The target is a metalloregulator ArsR/SmtB family transcription factor.

Target sequence: MENVKILKALAHPTRLHILSLLKSPAQSFTACNNLDKDAVGICVQEMTIVLNISQSTTSQHLSILHDAGLLTSTKIGKYTYFKRNETIIQQFADFVSKEI

Starting binder sequence: SDDEDEEIFENIFDFFSEILNEHNGLSKEETKRGLVKLADRILDEDESDDEELQFLIRIMRNYDKRN

Predicted starting complex, target first:
Amino acid sequence: MENVKILKALAHPTRLHILSLLKSPAQSFTACNNLDKDAVGICVQEMTIVLNISQSTTSQHLSILHDAGLLTSTKIGKYTYFKRNETIIQQFADFVSKEI
Amino acid sequence: SDDEDEEIFENIFDFFSEILNEHNGLSKEETKRGLVKLADRILDEDESDDEELQFLIRIMRNYDKRN
């Protein structure tokens, strides 16, 4: 069901890179603010700096991942922060394992 | 273009191998078999209109042919 949407969201090297960076946000993103990045996640601006691509492209990739359920978001003030949805990633891993 | 396809596939495979090993303890060989079977199942379900899905299926099936 949503596993096809997850597969489509994973079928881009930039989106895979985003998910890899979000495994340990505090290690991947040096402080642009005082927030606990492992607990809160990363905003579009910080992700854009690390990816070195346009902000509109970064936002588009984050939206695709979020719409597939692979990311969760948290609003703090004016900014939205994204982090990995480990529950969905586990469910997808279980699905692929069942096909073996 | 073929070199780019290889690099994209390696990145996708590395991601799936990491997740499946972390969460379910699967080896790289078990991951390869699972991904090929998943690609075959999706083709049987006729998801032909989605270019990103067709790209993923082609990569997964080509991996099997090369190995």

All structures and outcomes here come from comparing computational predictions, and none has been measured.

The first variant gives the binder methionine in place of Phe16, proline in place of Ile19 and histidine in place of Asn24. Against the starting design, it is predicted to be a poorer binder. Originally, Phe16 rests against the target's Leu7, Leu10 and Phe92, Ile19 meets its Ile89, and Asn24 hydrogen-bonds to its Asp94. The variant cannot be placed reliably, so its contacts are unknown. Proline, which disrupts helical backbone hydrogen bonding, is a plausible culprit within helix 1.

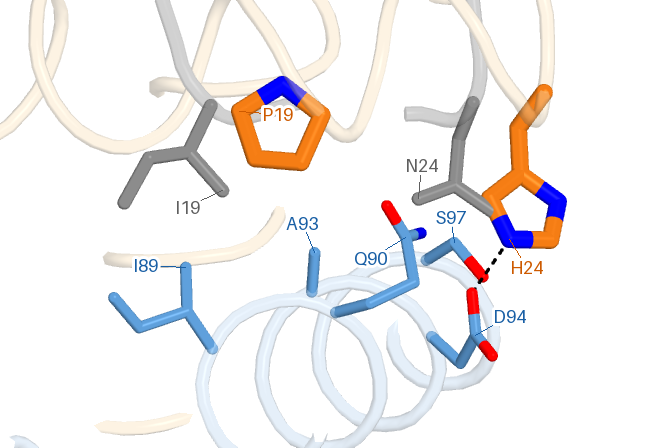
Histidine in place of Asn24 and proline in place of Ile19, with old side chains gray, new ones orange, and target residues including Ile89, Asp94 and Ser97 blue. Each close-up shows one of several predicted models, with close polar atoms joined by dashes; the discussion ignores those that don't recur across predictions.

There is reason to expect that glutamate in place of Asp3, arginine in place of His23 and histidine in place of Asn24 leave binding about the same. Binder position 3 stays off the interface. Arg23 keeps the hydrogen bond to target Gln90 and trades packing for a salt bridge with target Asp94, while His24 reproduces the asparagine's contacts. Gains and losses seem to balance, and the starting design stays.

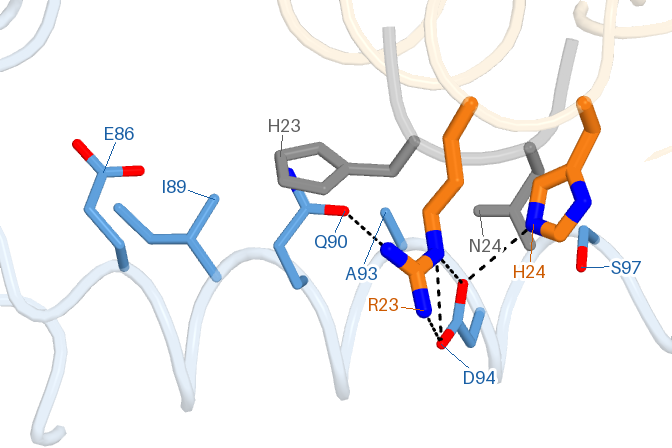
Arginine in place of His23 and histidine in place of Asn24, near target Gln90, Asp94 and Ser97.

Next come tryptophan in place of Phe16, glutamine in place of His23 and aspartate in place of Glu52. The predicted hold is neither tighter nor looser. Trp16 reaches the target's Ile89 and Ala93 but leaves its Leu7, Gln23 still hydrogen-bonds to target Gln90, and the shorter Asp52 loses the salt bridge to target Arg15. None is carried forward.

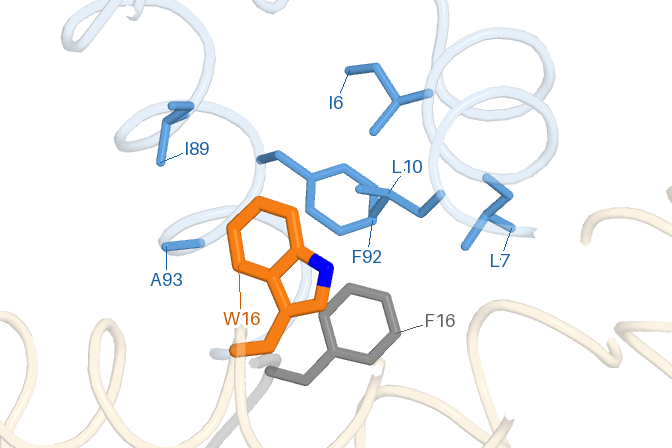
Tryptophan in place of Phe16, with target Leu7, Leu10, Ile89 and Phe92.

With histidine in place of Phe16, glutamine in place of His23 and proline in place of Phe55, the binder is predicted to be poorer than the starting design. No dependable complex emerges. Histidine may be too polar for the patch around target Leu7, Leu10 and Phe92, and proline could distort helix 3 even though Phe55 has no lasting target contact.

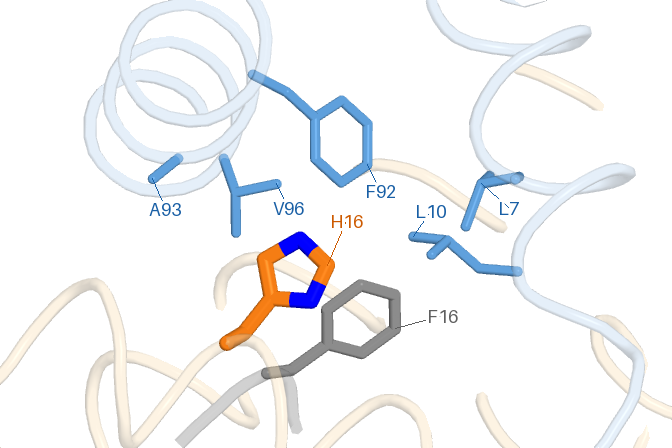
Histidine in place of Phe16, with target Leu7, Leu10 and Phe92.

Isoleucine in place of Asn11, phenylalanine in place of Ile12 and methionine in place of Ile19 are expected to strengthen binding. All sit in helix 1. Where Ile12 meets only the target's Leu16, the phenyl ring also covers its Ala11, His12 and Pro13. Met19 keeps target Ile89 and adds Phe92 and Ala93, while Ile11 just grazes target Leu16. Broader hydrophobic coverage probably helps, though the credit cannot be divided. This becomes the best design so far.

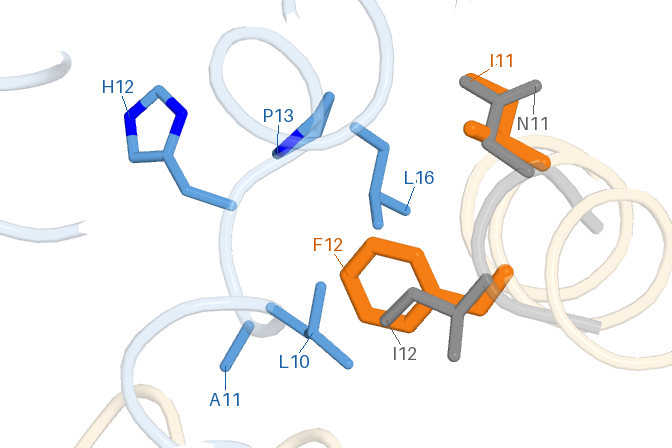
Phenylalanine in place of Ile12 and isoleucine in place of Asn11, beside target Ala11, His12, Pro13 and Leu16.

The next substitutions are leucine in place of Phe12, phenylalanine in place of Leu26 and leucine in place of Glu52. The modelled hold is looser. Leu12 retreats to target Leu16 alone, Leu52 cannot keep the salt bridge with target Arg15, and the bulkier loop residue Phe26 finds no new partners. Either loss could matter, and the variant is dropped.

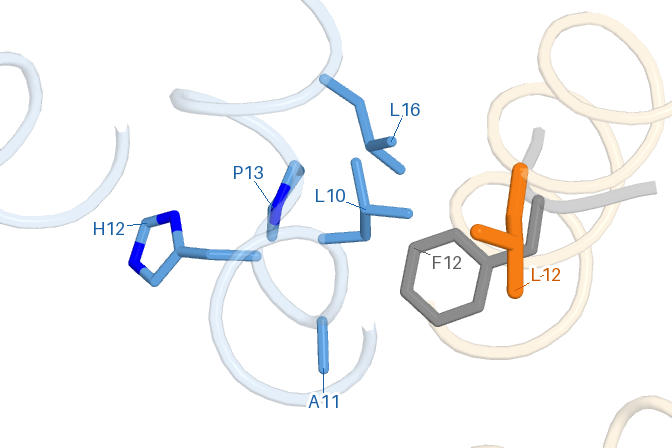
Leucine in place of Phe12, beside target Ala11, His12, Pro13 and Leu16.

Against the best design so far, tyrosine in place of Leu38 is predicted to make a poorer binder. From helix 2, leucine fits against target Leu7, Phe95, Val96 and Glu99. Tyrosine loses Val96, and binder Phe12 also slips off target Ala11, His12 and Pro13. As the only substitution, the larger ring is responsible, perhaps because it shifts how the binder sits.

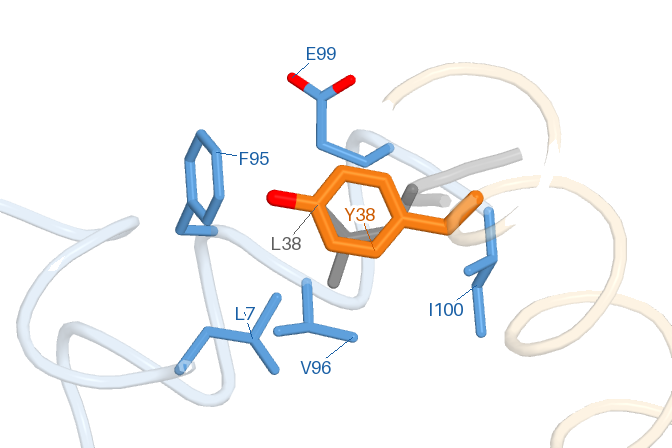
Tyrosine in place of Leu38, among target Leu7, Phe95, Val96 and Glu99.

There is reason to expect that asparagine in place of Phe16, methionine in place of Gly34 and glutamine in place of Asp50 make binding much weaker. The complex is too uncertain to read contacts from. Plausibly, asparagine is a poor partner for target Phe92, methionine crowds target Glu99 and Ile100, and glutamine removes a useful charge beside target Lys8.

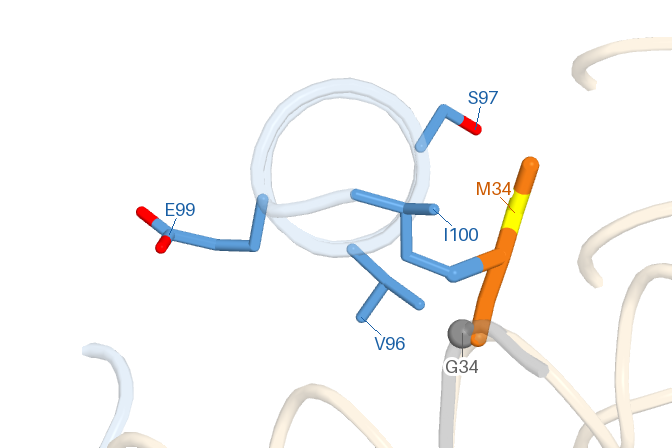
Methionine in place of Gly34, near target Val96, Glu99 and Ile100.

Another variant combines valine in place of Leu20, serine in place of Asp46 and threonine in place of Ser48. Its computed grip is looser, and its position on the target is unresolved. The two original loop residues only brush the target, whereas Leu20 lies against its Ala93 and Val96. That makes valine, shorter and less comfortable in a helix, the likeliest suspect.

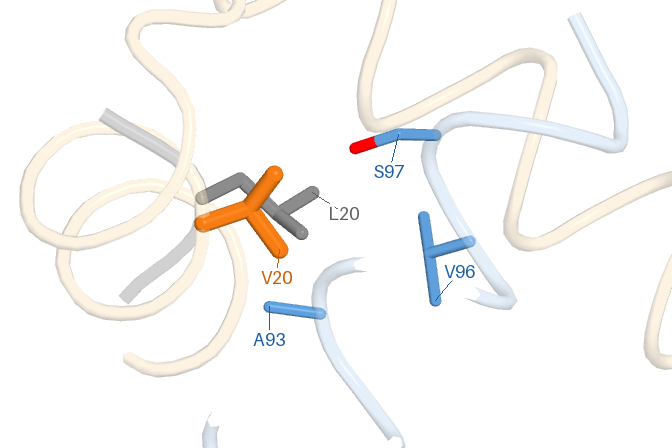
Valine in place of Leu20, with target Ala93, Val96 and Ser97.

Compared with the best design so far, alanine in place of Gly34 is predicted to give a better binder. Glycine hardly reaches target Glu99 and Ile100, but the added methyl group settles against target Val96 and Ile100, and binder Arg41 gains contact with target Phe95. Alanine probably fills a small gap and may also steady helix 2. It is kept.

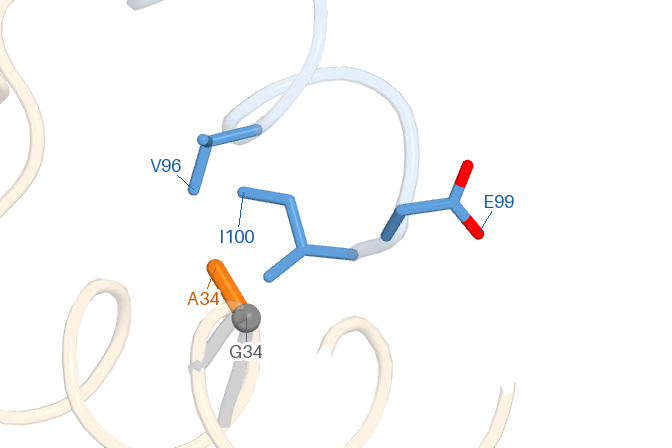
Alanine in place of Gly34, near target Val96, Glu99 and Ile100.

Methionine in place of Phe16, histidine in place of Asn24 and isoleucine in place of Arg33 are expected to make binding stronger. Met16 keeps the target's Phe92 and exchanges its Leu10 for Val96. His24 adds packing against target Asp94 and a hydrogen bond to Ser97, and Ile33 leans on target Ile100, which arginine only skimmed. Binder Phe12 leaves target Ala11, His12 and Pro13, while binder Ile8 picks up Pro13. All three substitutions are carried forward. Two were also in the first variant, which adds to the suspicion of its proline.

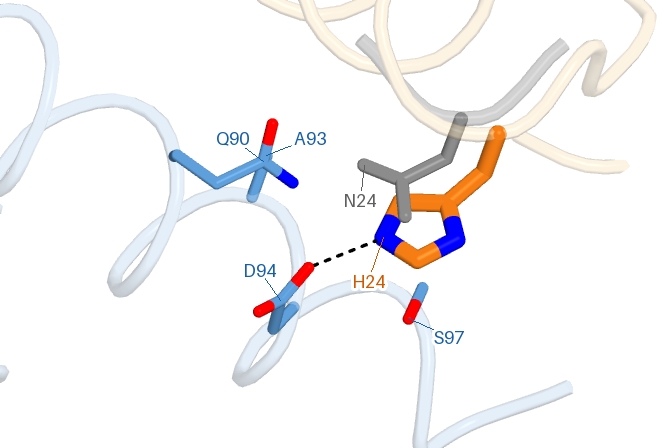
Histidine in place of Asn24, with target Ala93, Asp94 and Ser97.

Now take tyrosine in place of Glu18, isoleucine in place of Leu38 and alanine in place of Arg41. The predicted hold is far looser. Tyr18 touches target Lys23 without pairing with its charge, Ala41 gives up the salt bridge to target Glu99, and Ile38 no longer reaches target Leu7. Losing charge pairs and hydrophobic fit together may explain the size of the drop.

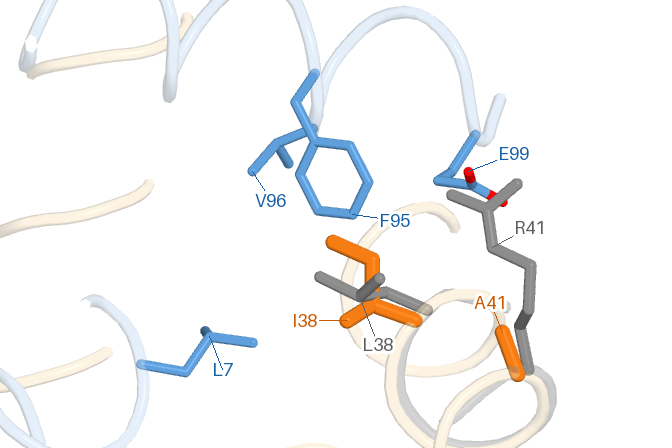
Isoleucine in place of Leu38 and alanine in place of Arg41, with target Leu7, Phe95 and Glu99.

Leucine in place of Ile11, arginine in place of His23 and arginine in place of Lys37 are predicted to improve on the best design so far. Leu11 moves from target Leu16 to Pro13, and Arg37 preserves lysine's hydrogen bond to the backbone of target Glu99. Arg23 retains its bond to the target's Gln90, adds contact with its Ile89 and pairs with its Glu86, despite approaching its positive Arg84. Arg23 appeared earlier in a neutral variant, so any benefit may depend on context. All three are adopted.

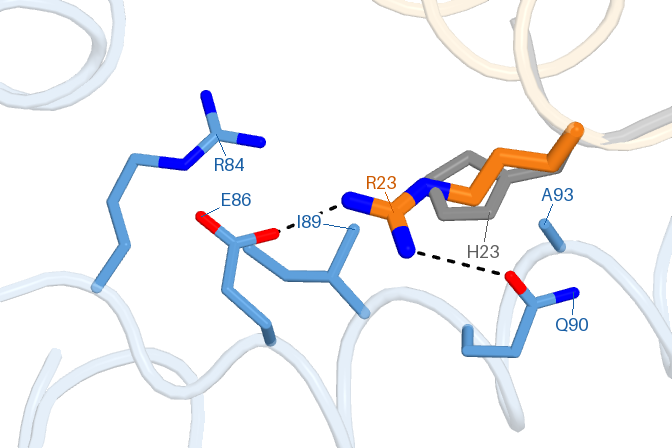
Arginine in place of His23, near target Arg84, Glu86, Ile89 and Gln90.

With methionine in place of Phe12, phenylalanine in place of Leu26 and arginine in place of Asp64, there is reason to expect weaker binding. Phe12 by now sits against target Leu7 and Leu10, which methionine scarcely reaches. Phe26 keeps leucine's partners, and binder position 64 remains off the interface. The lost ring is a tempting explanation, but both variants that remove it also carry Phe26, so the effects cannot be separated.

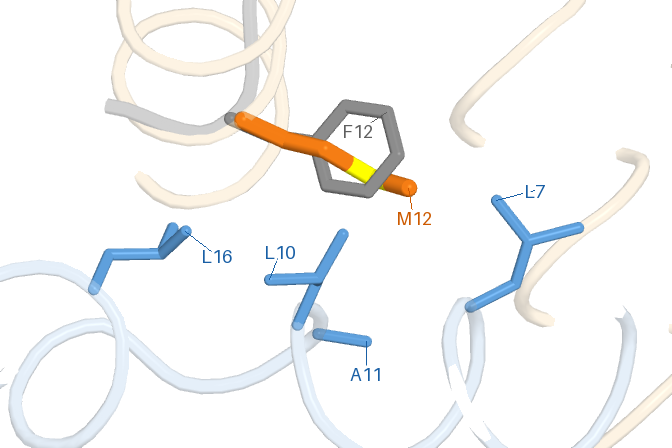
Methionine in place of Phe12, with target Leu7, Leu10 and Leu16.

The next substitution is proline in place of Met19, and the modelled hold loosens. Methionine spans target Ile89, Phe92 and Ala93, while proline retains only Ala93. Nearby, binder Glu22 loses its salt bridge with target Lys23. This fits both a loss of hydrophobic reach and a disturbed helix 1.

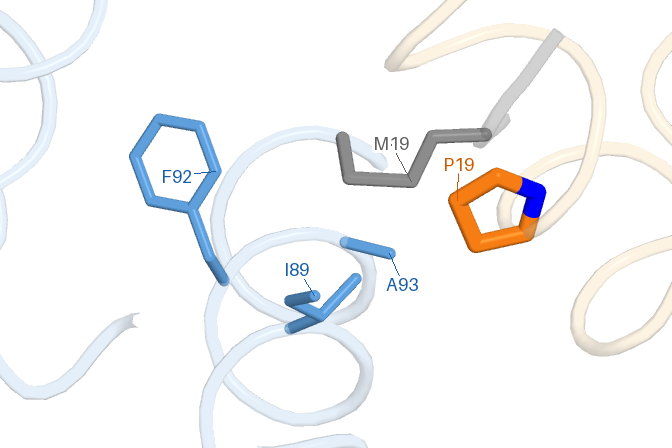
Proline in place of Met19, with target Ile89, Phe92 and Ala93.

Against the best design so far, glutamate in place of Asp50 is predicted to leave binding essentially unchanged. Either acid forms a salt bridge with target Lys8, suggesting that this binder loop accommodates the extra length. Aspartate stays.

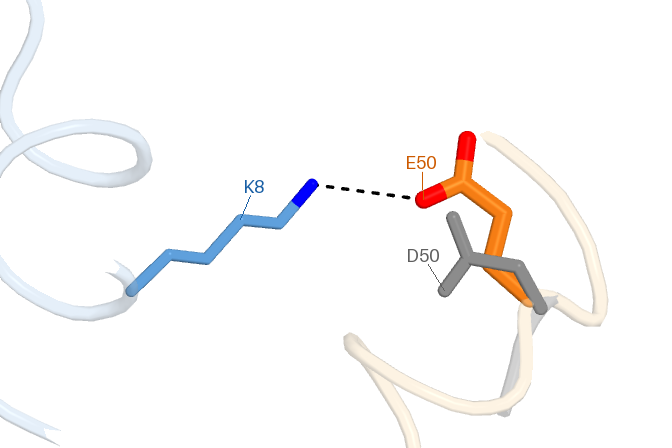
Glutamate in place of Asp50, beside target Lys8.

Tyrosine in place of Arg37 is expected to weaken binding. The ring lies against target Glu99 and Ile100 but loses the hydrogen bond to the Glu99 backbone, which both lysine and arginine make. Contacts shift elsewhere too, but a long, flexible donor seems better suited here, and arginine stays.

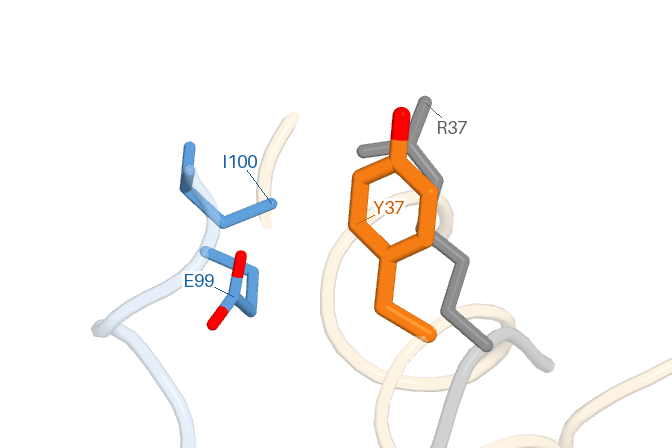
Tyrosine in place of Arg37, beside target Glu99 and Ile100.

Consider glutamine in place of Glu18, lysine in place of Glu22 and threonine in place of Leu38. The computed hold is far looser. Both glutamates form salt bridges with target Lys23, whereas Gln18 offers only a hydrogen bond and Lys22 makes no stable contact. The smaller, more polar Thr38 keeps target Phe95 but loses Glu99. As in the earlier variant altering binder positions 18 and 38, charge pairing and packing probably suffer together.

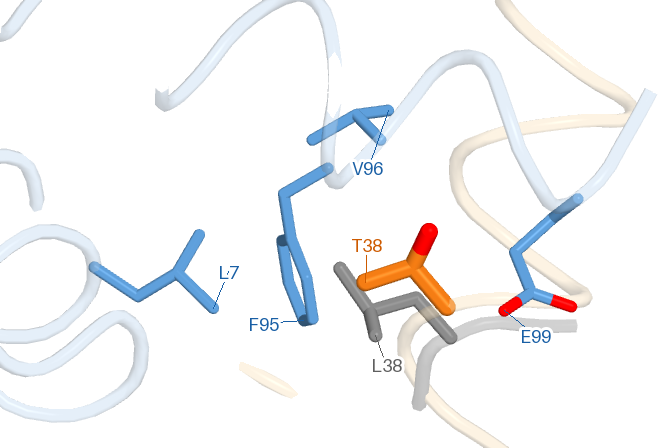
Threonine in place of Leu38, among target Leu7, Phe95, Val96 and Glu99.

The best design overall carries Leu11, Phe12, Met16, Met19, Arg23, His24, Ile33, Ala34 and Arg37. It is predicted to bind far better than the starting design, with a confidently modelled interface.

Final binder sequence: SDDEDEEIFELFFDFMSEMLNERHGLSKEETKIALVRLADRILDEDESDDEELQFLIRIMRNYDKRN

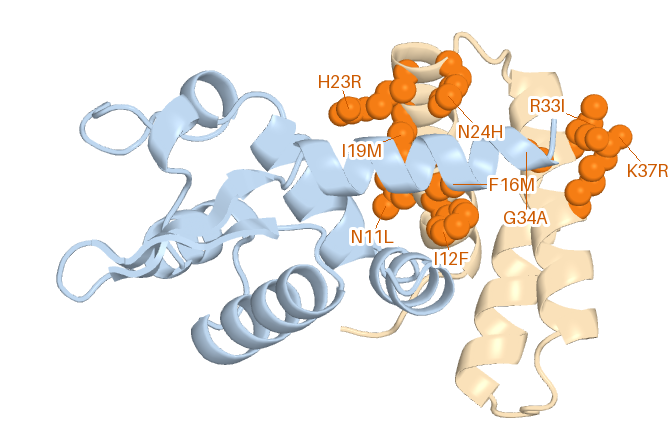
The whole final complex, with the target pale blue, the binder pale orange and side chains that differ from the start as orange spheres.

For this target, the predictions favor a broad hydrophobic face on binder helix 1. Phenylalanines at 12 and 15 cover target Leu7, Leu10, Leu16 and Leu19, while methionines at 16 and 19 and leucine at 20 cover target Ile89, Phe92, Ala93 and Val96. On helix 2, size appears to matter: alanine is favored over glycine at 34, beside target Ile100, and leucine over tyrosine at 38, against target Phe95. Every variant replacing Leu38 fares worse, and Ala34 is the only gain shown by a single substitution.

Around that core, the predictions favor complementary polar side chains. That means acids at binder positions 18 and 22 for target Lys23, either acid at 50 for target Lys8, and long basic residues at 37 and 41 for target Glu99. Binder Arg23 and His24 engage target Glu86, Gln90 and Asp94, though their individual contributions are uncertain.

The predictions argue against proline within the helices and tyrosine at binder positions 37 or 38. More tentatively, since the evidence comes from combined substitutions, they also discourage polar residues at 16, smaller side chains at 12 or 20, and removing the salt bridges at the rim.